Scientist: The target is the DUF4625 domain-containing protein from Jiulongibacter sediminis: MKVLRPFNFVVLISILAGCTSTYKDDAKGLYIDYKGLKAESINVLVNQTPQKSKNFNYGDEITVVVDGIDDFKMISDSNVLPGAEYAVSDEEGNVVSFFPDLFTKYGEVGVSAEDAKKLKLNLVVGQPMEHGKTYYYLFRIWDKKSDKELKGNIEVNVL

The starting nanobody, numbered sequentially rather than by an antibody scheme, is: QVQLVESGGGLVQAGGSLRLSCAASGRTSEITSVGWFRQAQGKEREFVATIRWDGSKTYYTNSVKGRFTISRDDATNTVYLQMNSLKPEDTAIYYCAAIRLNMDYERGEYSLTAYWGQGTQVTVSS

Computed backbone of the complex, before any changes:
Amino acid sequence: MKVLRPFNFVVLISILAGCTSTYKDDAKGLYIDYKGLKAESINVLVNQTPQKSKNFNYGDEITVVVDGIDDFKMISDSNVLPGAEYAVSDEEGNVVSFFPDLFTKYGEVGVSAEDAKKLKLNLVVGQPMEHGKTYYYLFRIWDKKSDKELKGNIEVNVL
Amino acid sequence: QVQLVESGGGLVQAGGSLRLSCAASGRTSEITSVGWFRQAQGKEREFVATIRWDGSKTYYTNSVKGRFTISRDDATNTVYLQMNSLKPEDTAIYYCAAIRLNMDYERGEYSLTAYWGQGTQVTVSS
Repeated sequence: MKVLRPFNFVVLISILAGCTSTYKDDAKGLYIDYKGLKAESINVLVNQTPQKSKNFNYGDEITVVVDGIDDFKMISDSNVLPGAEYAVSDEEGNVVSFFPDLFTKYGEVGVSAEDAKKLKLNLVVGQPMEHGKTYYYLFRIWDKKSDKELKGNIEVNVL
Repeated sequence: QVQLVESGGGLVQAGGSLRLSCAASGRTSEITSVGWFRQAQGKEREFVATIRWDGSKTYYTNSVKGRFTISRDDATNTVYLQMNSLKPEDTAIYYCAAIRLNMDYERGEYSLTAYWGQGTQVTVSS
């Protein structure tokens, strides 16, 4: 069951095909970069409620819900080949954890374009992240059949 | 580019130990981290441990903390994963990855590139 809450929608300013566009919310430490993929909404939830700050406690579950994803290249009448990954880095760029391509189990058959319209990426704040430190939650959704992607960065201050 | 050769996998009884090796060669100067990752049958590949390329900092997934140790030998550019107190749920193909992360925090931009080894099977029997 997907929990989708009403969203203070991040307004996408995607003016140019083939160019990047960005969204920044410094108070939430949220940065989104679009290159060819579009989405109707991006919601960042913390424990199933909208993100309110960039400060997090151990045990908090950060969920990025990307809805209405479009512009994947079709590989058949109904299927597309998305990729999704996420990583955590520390302030010095060291990789704390990394979860490569969450779609490898679908191989070259892919998933239906309808199923690819909504993706959820989860991170639980905790070990190996340390109290009193800042980390960056990096996520990427991409089209395996083109150069199109959507990337995000969430600043995570661990209390 | 970066070439990675893993070794040390095998069959071991629960409670036993194995030491995995990952020998890195090629253009390693841009690598920020080296890590061990594992993929059990029917599951997604998951993080196990990473070490900063200069050896100064390590990170572990919670399920292996206290049992596994990642380390690096500067002289041979080899990264090790010492796995103690092995459990059947540790059974997986273990992959070494060399990771380059470039992050522009002011612009919120990043690039991440991973170079993967071919993997080595670890099987823990009950």

Colleague: All structures and outcomes here are computed, and none is confirmed by experiment.

Scientist: What does Y110F do in the binder's CDR3?

Colleague: It is predicted to bind worse. The tyrosine lies against target L138 and K151 and hydrogen-bonds to the backbone of F139. Phenylalanine still packs there but lacks the hydroxyl for that bond. Binder Y105 also loses its bonds to target D90 and E91, so the cost may lie partly elsewhere in the loop.

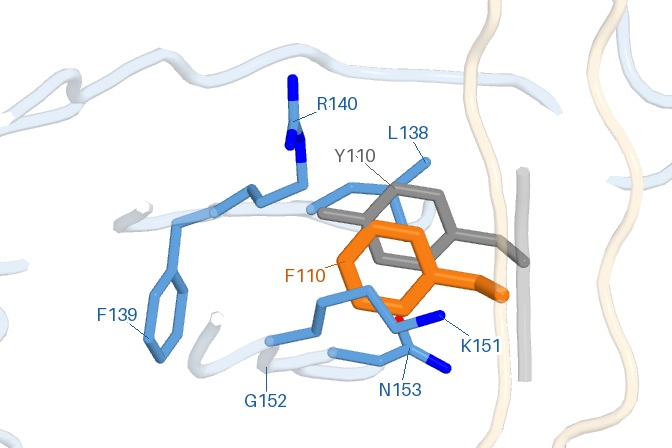
Y110F beside target L138, F139 and K151, with the old side chain gray, the new one orange and target residues blue. The close-ups each come from a single predicted structure, whose polar contacts are dashed; the discussion ignores those that don't recur across predictions.

Scientist: What about S33L in CDR1?

Colleague: That is expected to hurt badly. Serine touches target V95 and hydrogen-bonds to its backbone, whereas the leucine variant cannot be placed reliably. A bulky side chain with no hydrogen-bonding group probably fits poorly against this exposed backbone.

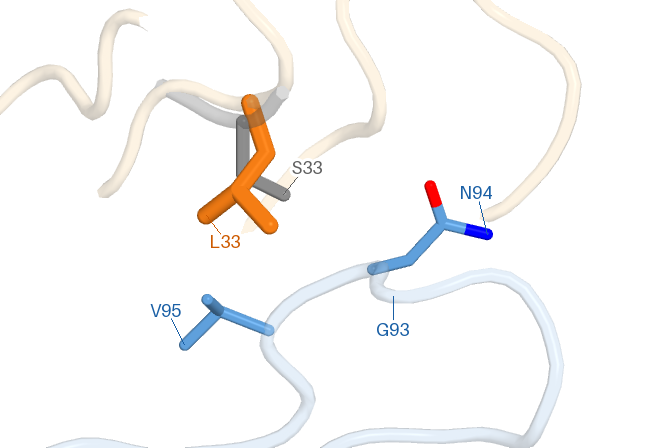
S33L laid onto the earlier pose, near target G93, N94 and V95.

Scientist: And I99V with Y105K, both in CDR3?

Colleague: The pair is computed to be unfavorable. Valine keeps the contact with target V95 and adds F98. Lysine retains tyrosine's contacts with target E91 and Y136 but loses the bonds to the D90 and G93 backbones. Binder K57 also switches its salt bridge from target D90 to E130. Neither edit can be blamed alone.

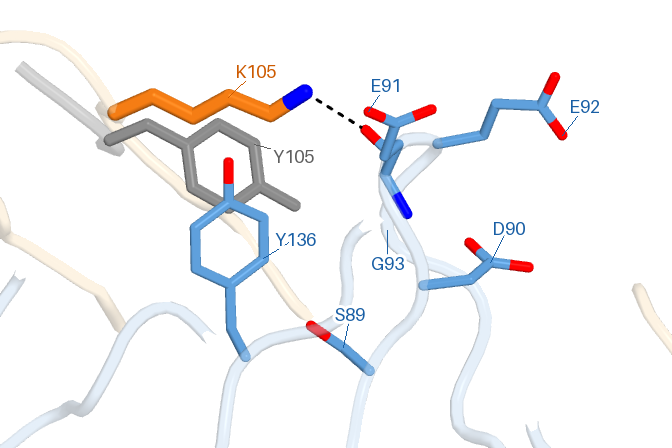
Y105K near target D90, E91, G93 and Y136.

Scientist: How does L112I in CDR3 fare?

Colleague: It is expected to reduce affinity. Both isomers rest on target F98, but binder W116 loses contact with that ring and binder Y105 loses its bond to target G93. Branching closer to the backbone may nudge the loop out of place.

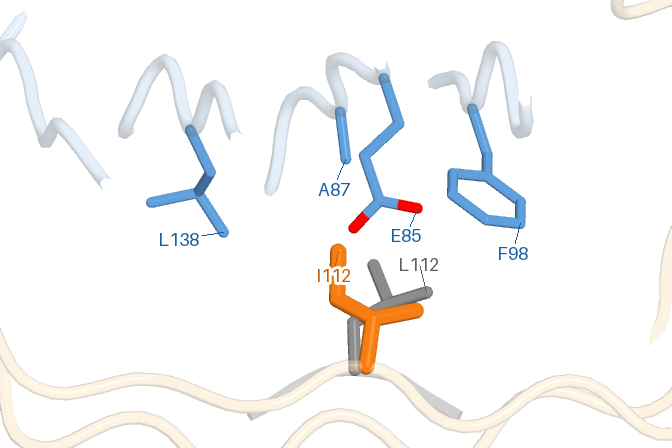
L112I near target E85, A87, F98 and L138.

Scientist: What happens with K57L in CDR2?

Colleague: This variant is predicted to bind far worse. Lysine's salt bridge to target D90 disappears, leucine only grazes D90 and N94, and the binder shifts. A hydrophobic side chain may be poorly suited to this polar, acidic patch.

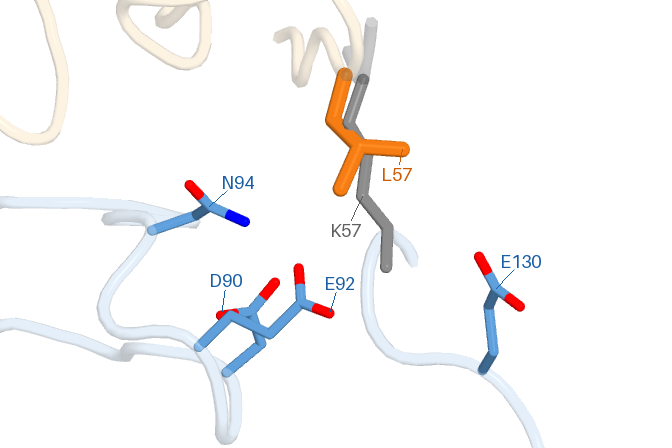
K57L near target D90, E92, N94 and E130.

Scientist: Suppose CDR3 takes L101K and M103P.

Colleague: Together they are expected to hurt. The leucine and methionine cover target G93, V95, Y136, L138 and N153. Lysine merely brushes G93, proline makes no lasting contact, and binder S33 lets go of target V95. Lost hydrophobic packing is a plausible cause.

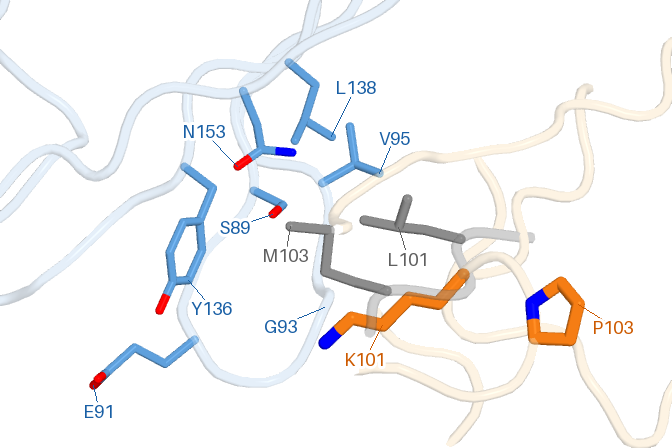
L101K and M103P near target G93, V95, Y136 and L138.

Scientist: What about Y59H in CDR2 with Y110V?

Colleague: The combination is computed to be unfavorable. Histidine stays on target V96 but loses the D90 hydrogen bond and the P128 contact. Valine gives up the bonds to target F139 and K151, settling against Y136 and L138 with a backbone bond to N153. The smaller side chains seem unable to replace the tyrosines' reach.

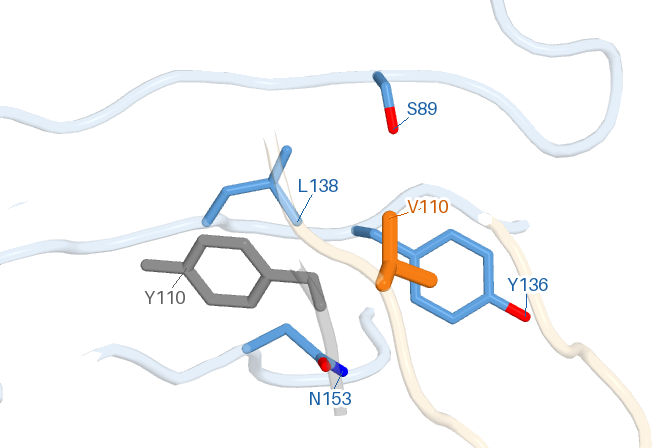
Y110V near target Y136, L138 and N153, with the old binder laid onto the new pose.

Scientist: And M103F with Y110F?

Colleague: That variant is predicted to bind worse, so the starting design remains the running best. Both positions leave the patch around target L138 as the binder docks differently. Binder F103 meets target D115, while binder F110 lies among target F103, Y106 and L119. These contacts say little about fit at the original site.

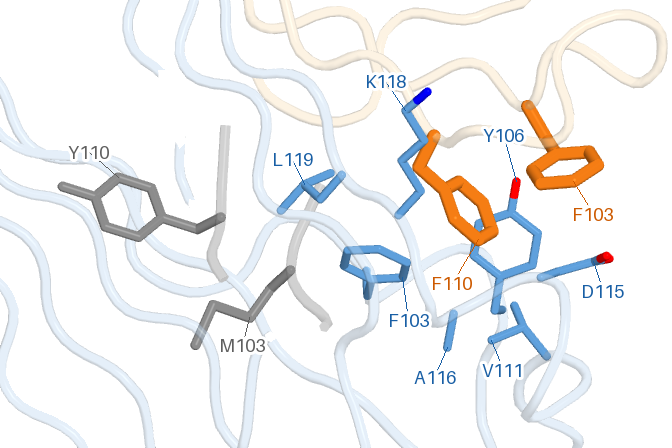
M103F and Y110F near target F103, Y106, D115 and L119, with the old binder laid onto the new pose.

Scientist: What does E106R do in CDR3?

Colleague: It is expected to enhance affinity, and it joins the running best. Glutamate hardly reaches target K24, whereas arginine bonds to it through its own backbone, so charge pairing is no obvious explanation. Binder T50 and Y59 gain packing on target V95 and D90, respectively. Binder K57 trades its D90 salt bridge for contact with target N94, suggesting that the bridge is dispensable.

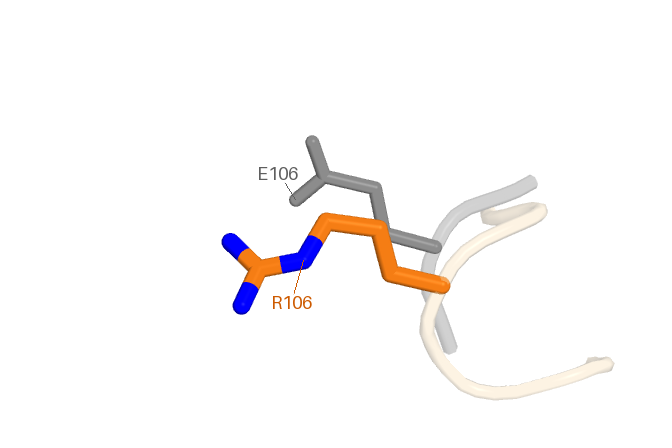
E106R, with no target residue close enough to be drawn.

Scientist: From there, how about S33N with E109Y in CDR3?

Colleague: The pair is computed to be favorable, and both edits carry forward. Serine at this stage only packs against target V95, while asparagine bonds to the G93 and V95 backbones and touches N94. Tyrosine makes little contact, but it removes a negative charge beside target D33. Binder R52 also gains a bond to the target's E92 backbone. New hydrogen bonds, relieved repulsion or both could be responsible.

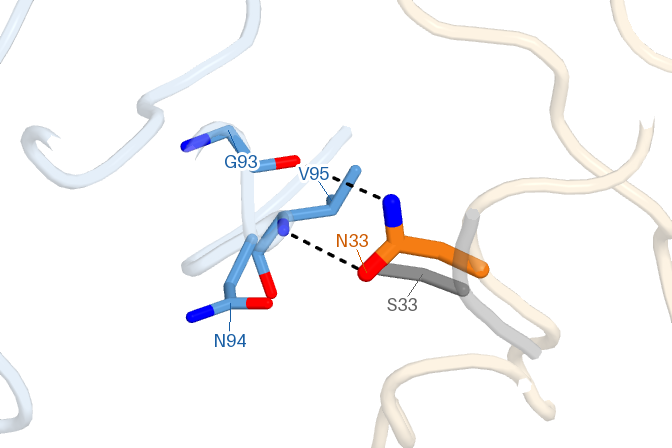
S33N beside target G93, N94 and V95.

Scientist: What does Y110F do on this running best?

Colleague: Predicted binding is about the same, and tyrosine stays. The bonds to target E85 and the F139 backbone go, but packing on L138, F139 and K151 persists, as does the backbone bond to K151. Binder L101 regains target L138. The hydroxyl's value apparently depends on the surrounding design.

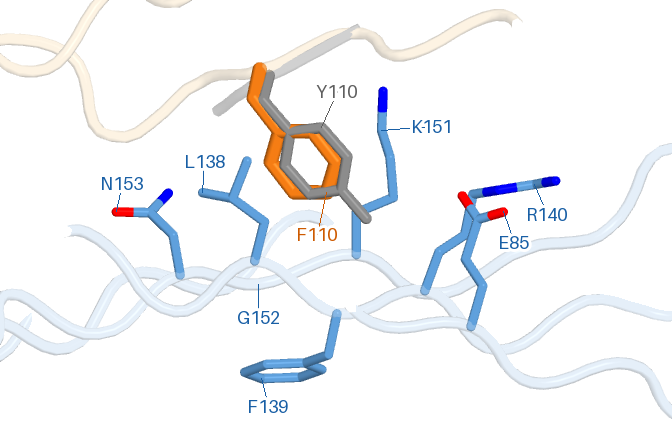
Y110F near target E85, L138, F139 and K151.

Scientist: And K57N with Y59F?

Colleague: These are expected to reduce affinity. Asparagine touches target N94 as lysine does. Phenylalanine keeps target V96 and P128 but loses V95 and D90, including the D90 hydrogen bond. That points to the missing hydroxyl, though the variant does not isolate it.

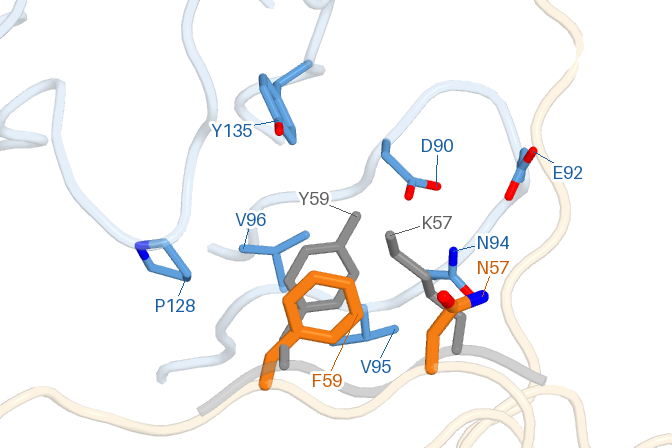
K57N and Y59F near target D90, N94, V96 and P128.

Scientist: What if K57N comes with Y110W?

Colleague: Then the design is predicted to bind far worse. Asparagine only skims target D90 and N94. Tryptophan reaches target R140 and bonds to the G152 backbone, but forfeits tyrosine's bonds to E85 and F139. Binder N33 and R52 lose their bonds to target G93 and E92. The larger ring may disturb the fit, although K57N could contribute.

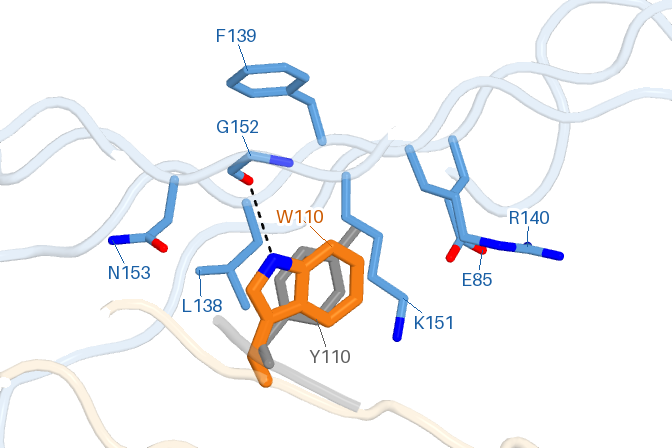
Y110W near target E85, F139, R140 and G152.

Scientist: How do Y109R and S111H in CDR3 fare?

Colleague: They are computed to be roughly neutral and are not kept. Arginine turns a faint contact with target D33 into a salt bridge, while histidine, like serine, scarcely meets target K151. Binder N33 and T50 lose bonds to the target's G93 and V95 backbones, respectively, which may cancel the gain.

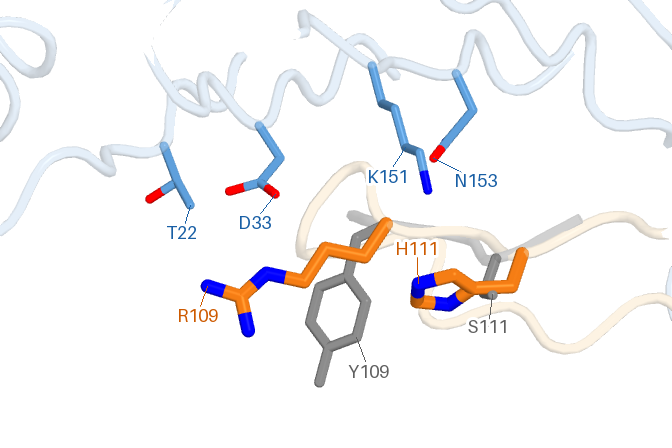
Y109R and S111H near target D33, K151 and N153.

Scientist: What about L101I with M103P?

Colleague: That pairing is expected to hurt. Position 101 moves from target G93 to V95 and L138, but methionine's packing on target Y136 and L138 gives way to glancing contacts with S89 and L138. Proline may be too short or too rigid, though it never appears as a lone edit.

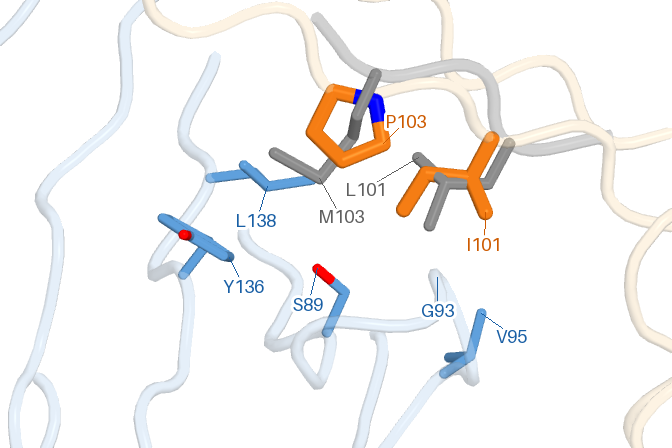
L101I and M103P near target S89, V95, Y136 and L138.

Scientist: And I99T?

Colleague: It is computed to be strongly unfavorable. Isoleucine sits against target V95, which threonine hardly reaches, and binder G108 loses its backbone bond to target N153. A hydroxyl is probably a poor substitute for hydrocarbon at this nonpolar spot.

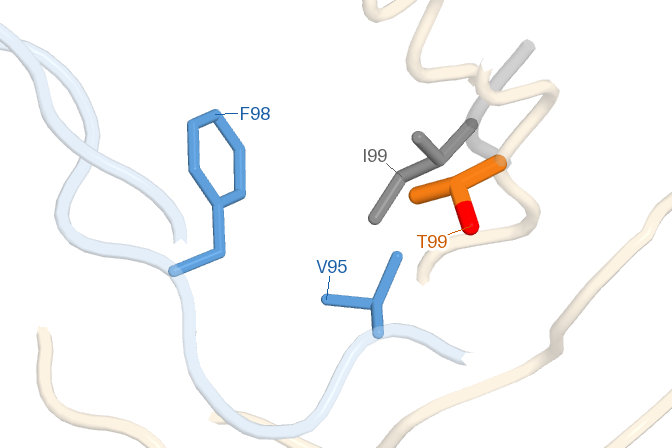
I99T near target V95 and F98.

Scientist: What comes of R52K in CDR2 with Y105N?

Colleague: Expected affinity is essentially unchanged, so the running best stands. Lysine still touches target N94 but lacks arginine's bonds to E92 and N94. Asparagine keeps tyrosine's contact with target Y136 and adds a hydrogen bond to it. The changes may offset each other, or both may matter little.

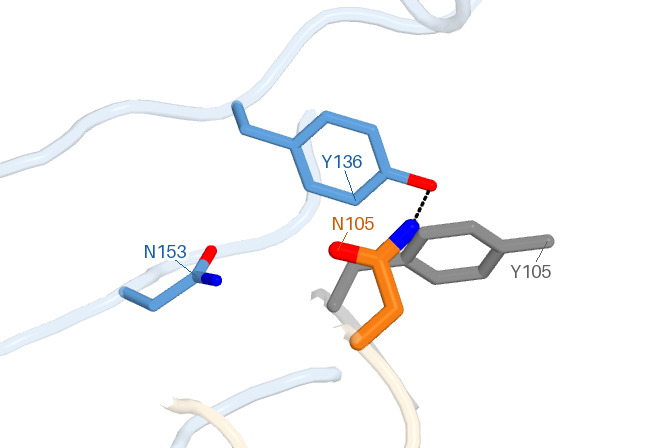
Y105N near target Y136 and N153.

Scientist: And Y59G with I99W?

Colleague: They are expected to reduce affinity sharply. Glycine abandons tyrosine's contacts with target D90, V95, V96 and P128. Tryptophan still meets target V95, but binder N33 loses its bonds to the target backbone. A gap at 59 and crowding at 99 are both plausible causes.

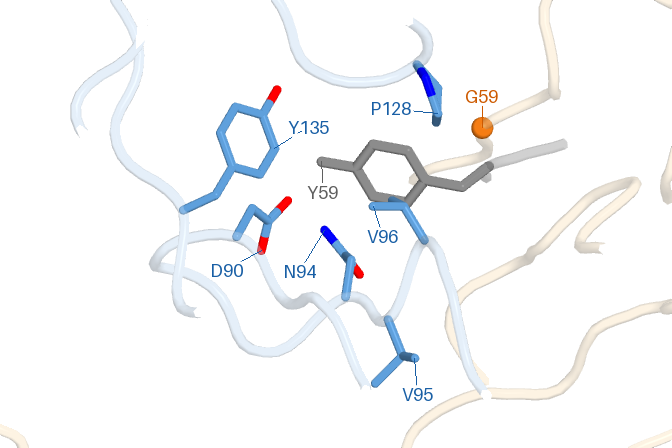
Y59G near target D90, V95, V96 and P128.

Scientist: Which design is best overall?

Colleague: The one carrying S33N, E106R and E109Y. It is predicted to bind far better than the start, with a confidently modelled interface: QVQLVESGGGLVQAGGSLRLSCAASGRTSEITNVGWFRQAQGKEREFVATIRWDGSKTYYTNSVKGRFTISRDDATNTVYLQMNSLKPEDTAIYYCAAIRLNMDYRRGYYSLTAYWGQGTQVTVSS

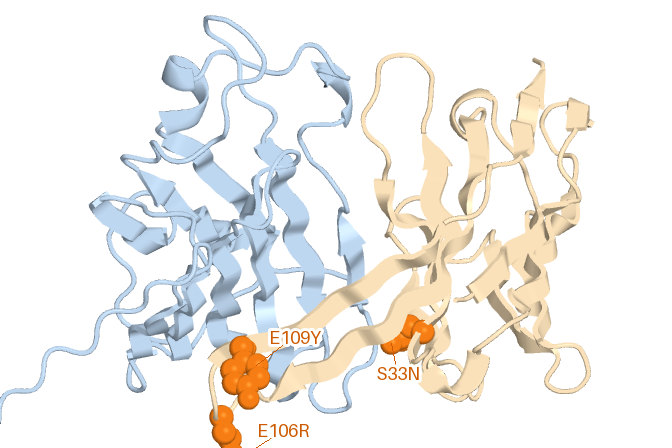
The final complex, with the target pale blue, the binder pale orange and the side chains changed by S33N, E106R and E109Y as orange spheres.

Scientist: So what does this target want from a binder?

Colleague: The predictions favor hydrogen-bonding partners along the target's D90 to V95 loop, supplied by binder N33, T50, R52 and Y59. Beside them they favor hydrophobic packing: binder I99 on target V95, binder M103 on target Y136 and L138, and binder F37, L112, A114 and W116 around target F98. Binder position 110 suits tyrosine against target L138, F139 and K151, with phenylalanine tolerated in the final design. At the edge, the favored design replaces the binder's glutamates at 106 and 109.

On the binder, the predictions argue against leucine at 33 or 57, threonine at 99 and isoleucine at 112. With less certainty, since the edits come in pairs, they also discourage replacing Y59, putting proline at 103, or putting valine or tryptophan at 110.